A nanobody against a Sel1 repeat protein

A bulky tryptophan, on a helix near the end of the chain, is the most distinctive residue of this site. The target was a Sel1 repeat family protein from Gammaproteobacteria, and the binder was a nanobody.

Target sequence: MVSQAIKARNDYLRGRRLETGDGCPVDLVFAAYFYRRAALRGLAEAQHALGFLYATGQGVTLNETMAVHWFEAAARQNQVSAQHNLGVMYAEGRGVPRNEEIAVRWFYQAALGGSAEAREWLARCEPGQAIGNNP

Starting nanobody: QLQLVESGGGLVQAGGSLRLSCTASGSTGVMGWFRQGPGKEREFVAYIWLRGGKAYYADSVKGRFTISRDNAKNTLYLQMNSLKSEDTAVYYCAALVFGRGDEYAVWGKGTRVTVSS

Every structure and binding outcome described here was computed rather than measured. Residues are numbered sequentially along each chain, not by an antibody scheme. Each design was built on and compared with the template, meaning the best design so far.

1. G52A added a methyl group in the binder's CDR2 loop. The starting nanobody could not be placed reliably on the target, so the glycine's contacts were unknown. The design came out level in the prediction and was not kept. Its placement remained uncertain.

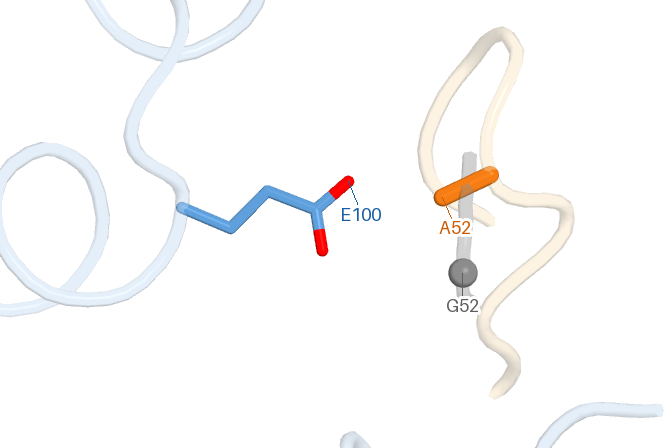
G52A is shown near target E100, with the old side chain in gray, the new one in orange and the target in blue. Each close-up shows one of several predicted models, with close polar atoms joined by dashes; the text goes by what most predictions agree on, which may be fewer bonds.

2. G29R put a long, positive side chain into CDR1, replacing another glycine with unknown contacts. It was predicted to bind worse and was dropped. There was still no dependable model of the complex to explain why.

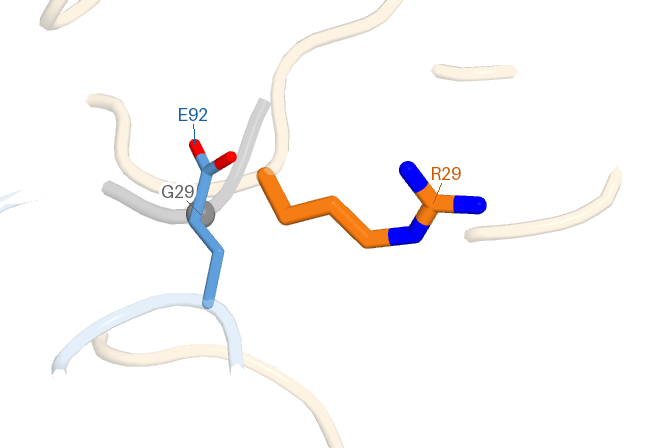
G29R is shown near target E92, with the old binder laid onto the new pose.

3. G99A replaced a CDR3 glycine, again with no assignable partners. This design came out ahead in the prediction and became the template. The nanobody now had a well-defined position, with the A99 backbone hydrogen-bonded to target H48 and N85. Alanine is less flexible than glycine and may have steadied the loop in a shape suited to those bonds.

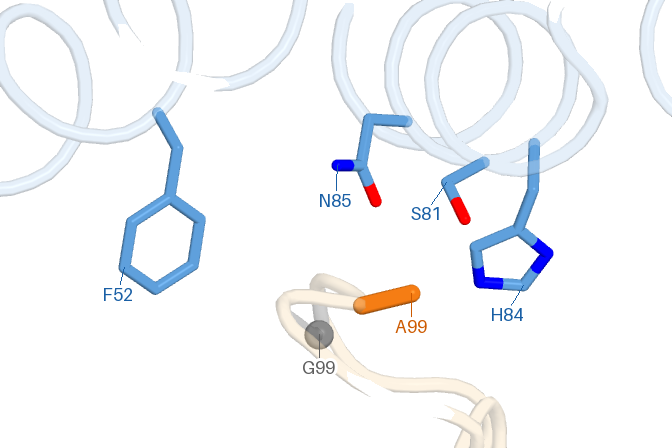
G99A is shown with target F52, S81, H84 and N85.

4. L96Y enlarged a CDR3 leucine that lay against target H84, F107 and W121. The result was a predicted loss, so leucine stayed. Tyrosine reached the same residues, but binder A94 lost contact with W121. The larger, more polar side chain probably fitted less well among these rings.

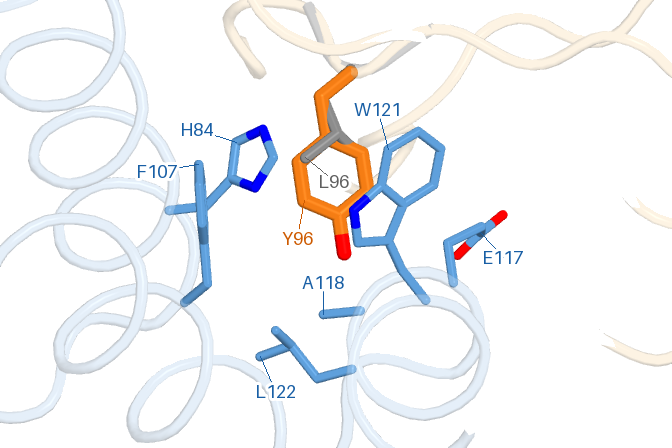
L96Y is shown among target residues including H84, F107 and W121.

5. R51G removed a CDR2 arginine that rested against target R98. The change was expected to help and was carried forward. Glycine only grazed target R98 and E100, so the benefit may have come from separating two positive charges or from freeing the loop's backbone.

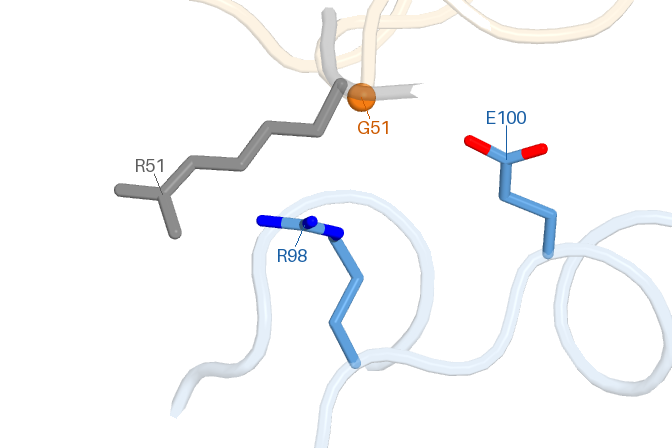
R51G is shown beside target R98 and E100.

6. V97A trimmed a CDR3 valine whose backbone hydrogen-bonded to target H84. The design fell behind in the prediction and was set aside. That bond survived, but binder Y47 lost contact with target C125. The local contacts did not explain the result, though the branched valine may have supported the loop's shape.

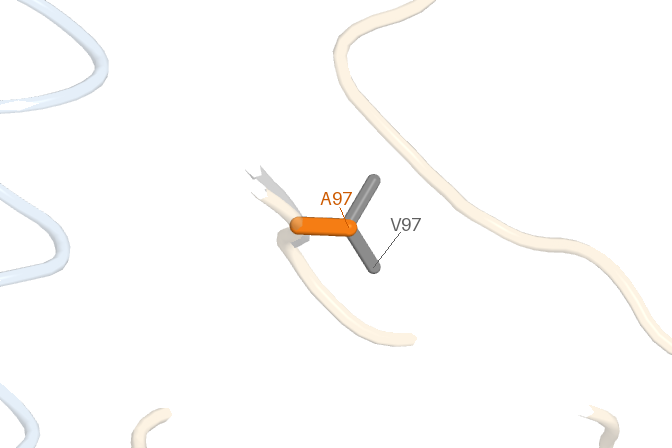
V97A is shown with no target residue close enough to be drawn.

7. F98G stripped CDR3 of a ring that nestled against target A55, N85, V88, M89 and R94. Predicted binding was far worse, and the template stood. The nanobody could no longer be placed with confidence, plausibly because glycine both uncovered a largely hydrophobic patch and loosened the loop.

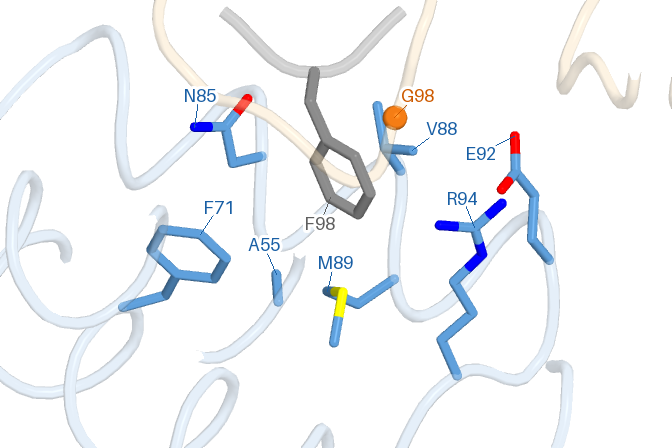
F98G is laid onto the earlier design's pose, near target A55, N85, V88, M89 and R94.

8. Y104E changed a tyrosine late in CDR3 that touched target S81, H84, S115 and E117, with a hydrogen bond to S81 and a backbone bond to H84. A large predicted loss ruled the design out. Glutamate still touched H84 and E117 and bonded to S115, while binder F98 reached target F71, but both earlier bonds were gone. Their loss, together with a negative charge placed beside target E117, was the likely cost.

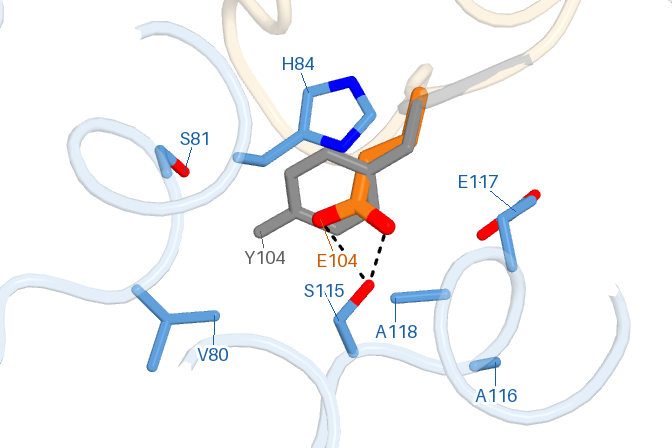
Y104E is shown with target S81, H84, S115 and E117.

9. F98L put a smaller hydrophobic side chain in place of the CDR3 ring that contacted target A55, N85, V88, M89 and R94. The design was predicted to bind better and became the template. Leucine kept N85, V88 and M89, gave up A55 and R94, and picked up target F52, while binder R100 gained contact with target E19. Taken with F98G, this suggested that the patch needed nonpolar bulk but accommodated a branched shape better than a ring.

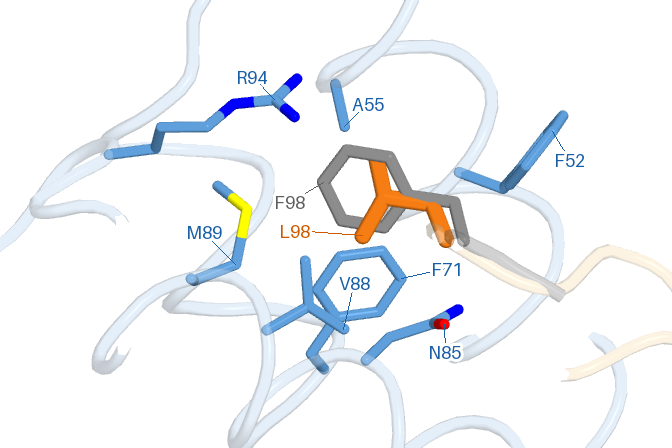
F98L is shown with target F52, N85, V88, M89 and their neighbors.

10. G29E+L96D introduced acids into CDR1 and CDR3. The G29 backbone had hydrogen-bonded to target E92, and L96 had sat against target H84, F107 and W121. The pair came out far behind in the prediction and was discarded. No reliable placement remained. Repulsion from E92 and burial of a charge among aromatic rings were both plausible causes, and this design could not separate them.

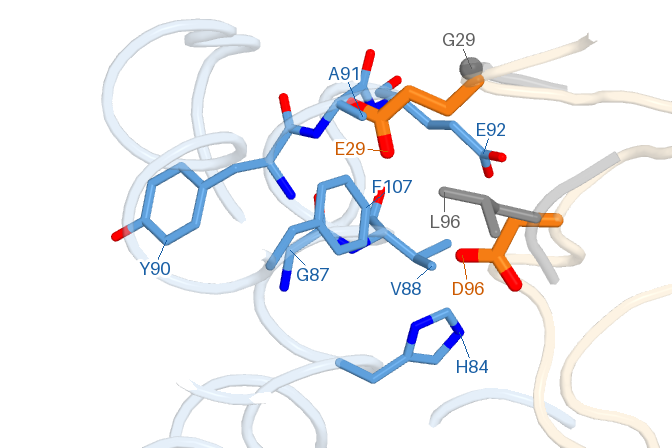
G29E+L96D is laid onto the earlier design's pose, near target H84, V88, E92 and F107.

11. Y104P put proline in place of the tyrosine that lay against target S81 and H84 and hydrogen-bonded to both. The change was expected to hurt badly and was not adopted. Proline retained the backbone bond to H84 and touched H84 and E117, but lost S81. It has no polar side-chain group to offer that serine, and its rigid ring may also have strained CDR3.

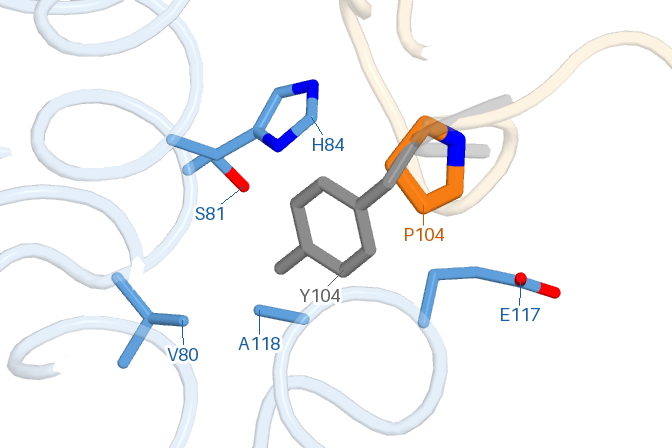
Y104P is shown with target V80, S81, H84, E117 and A118.

12. G32Y+L96N altered a glycine just after CDR1 that only brushed target W121, along with the leucine touching target H84, F107 and W121. This design was predicted to bind worse, leaving the template unchanged. Y32 leaned on W121, but N96 kept only H84 and F107. Binder A94 also parted from W121, and binder R100 from target E19. Crowding by tyrosine, the polarity of asparagine, or both could have been responsible.

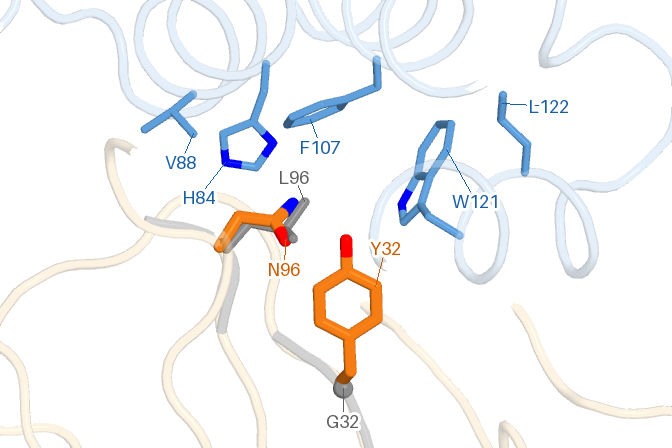
G32Y+L96N is shown with target H84, V88, F107, W121 and L122.

13. G52S+Y56N changed a CDR2 glycine with no consistent target contact and a tyrosine just beyond that loop, which rested on target Q129. Together they gave a predicted gain, and both entered the template. S52 hydrogen-bonded to target E100 through its backbone and its side chain, whereas N56 merely skimmed target R124 and C125. Pairing a hydroxyl with a carboxylate was a reasonable explanation, but neither change was tested alone.

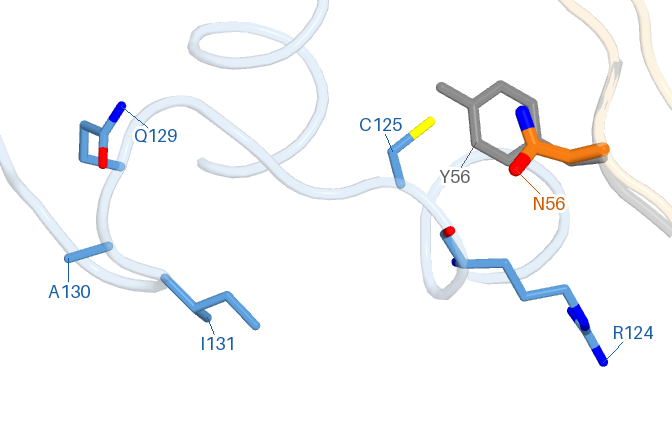
Y56N is shown with target R124, C125, Q129, A130 and I131.

14. G32A added a methyl group to the glycine that lightly touched target W121. Predicted binding was about the same, and glycine was retained. Alanine made fuller contact with W121, which apparently added little at a ring already covered by other binder residues.

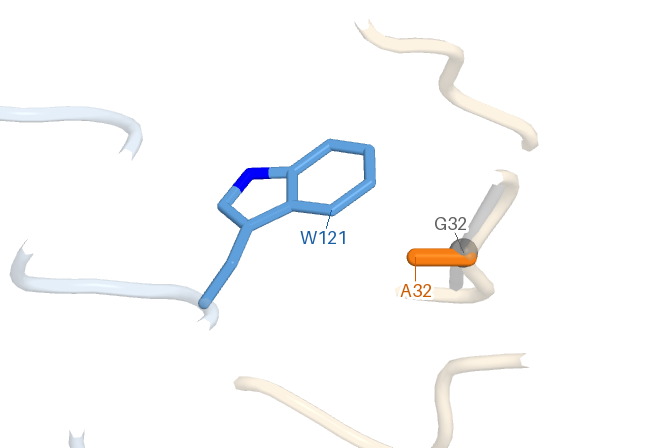
G32A is shown beside target W121.

15. Y104H exchanged one polar ring for another, where tyrosine touched target S81, H84, S115 and E117 and bonded to the first two. The prediction put the design level with the template, which stayed in place. Histidine kept both bonds and added one to S115 and a backbone bond to E117. Elsewhere, binder Y47 and N56 bonded to the backbone of target A130, and binder A105 met E117, while binder F44 and L98 lost target R124 and F52, respectively. Unlike glutamate and proline, histidine offered an aromatic ring that still bonded to S81, which may be why it was tolerated.

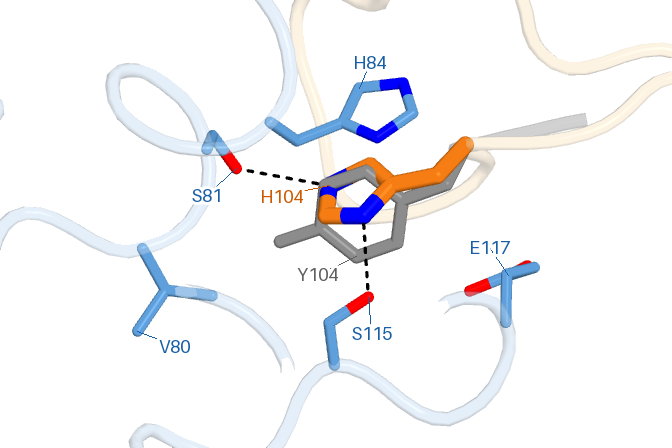
Y104H is shown with target V80, S81, H84, S115 and E117.

Design 13 was the best overall. It carried R51G+G52S+Y56N+F98L+G99A, had a confidently modelled interface and was predicted to bind far better than the starting nanobody.

Final nanobody: QLQLVESGGGLVQAGGSLRLSCTASGSTGVMGWFRQGPGKEREFVAYIWLGSGKANYADSVKGRFTISRDNAKNTLYLQMNSLKSEDTAVYYCAALVLARGDEYAVWGKGTRVTVSS

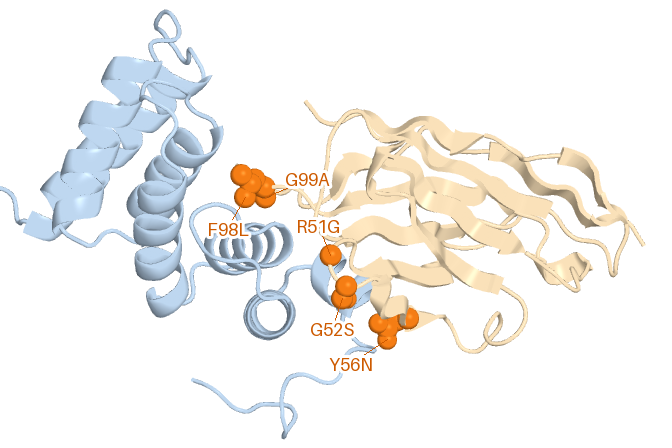
The whole final complex is shown with the target in pale blue, the binder in pale orange and the side chains that differ from the start as orange spheres.

The predictions favored a binder that laid CDR3 along the target's helices. Leucine was the best residue tried at binder position 96, against target H84, F107 and W121, and at 98, against target F52, N85, V88 and M89. Binder V97 and A99 supplied backbone bonds and did better than smaller residues. Position 104 suited a polar aromatic ring, tyrosine or histidine, able to bond to target S81. Binder R100, never varied, formed a salt bridge with target E19 and a hydrogen bond to Y35, despite lying near target R16.

Outside CDR3, binder V30, F34, Y47 and A94 surrounded target W121, and binder W49 covered a patch including target A103, V104 and F107, though none of these was varied. Near target R98 and E100, the favored design had small, uncharged residues at binder positions 51 and 52, with asparagine at 56 further along the chain. Glycine sufficed at 29 and 32. The predictions argued against placing like charges together, putting larger or polar residues at 96, removing the side chain at 98, and using an acid or proline at 104.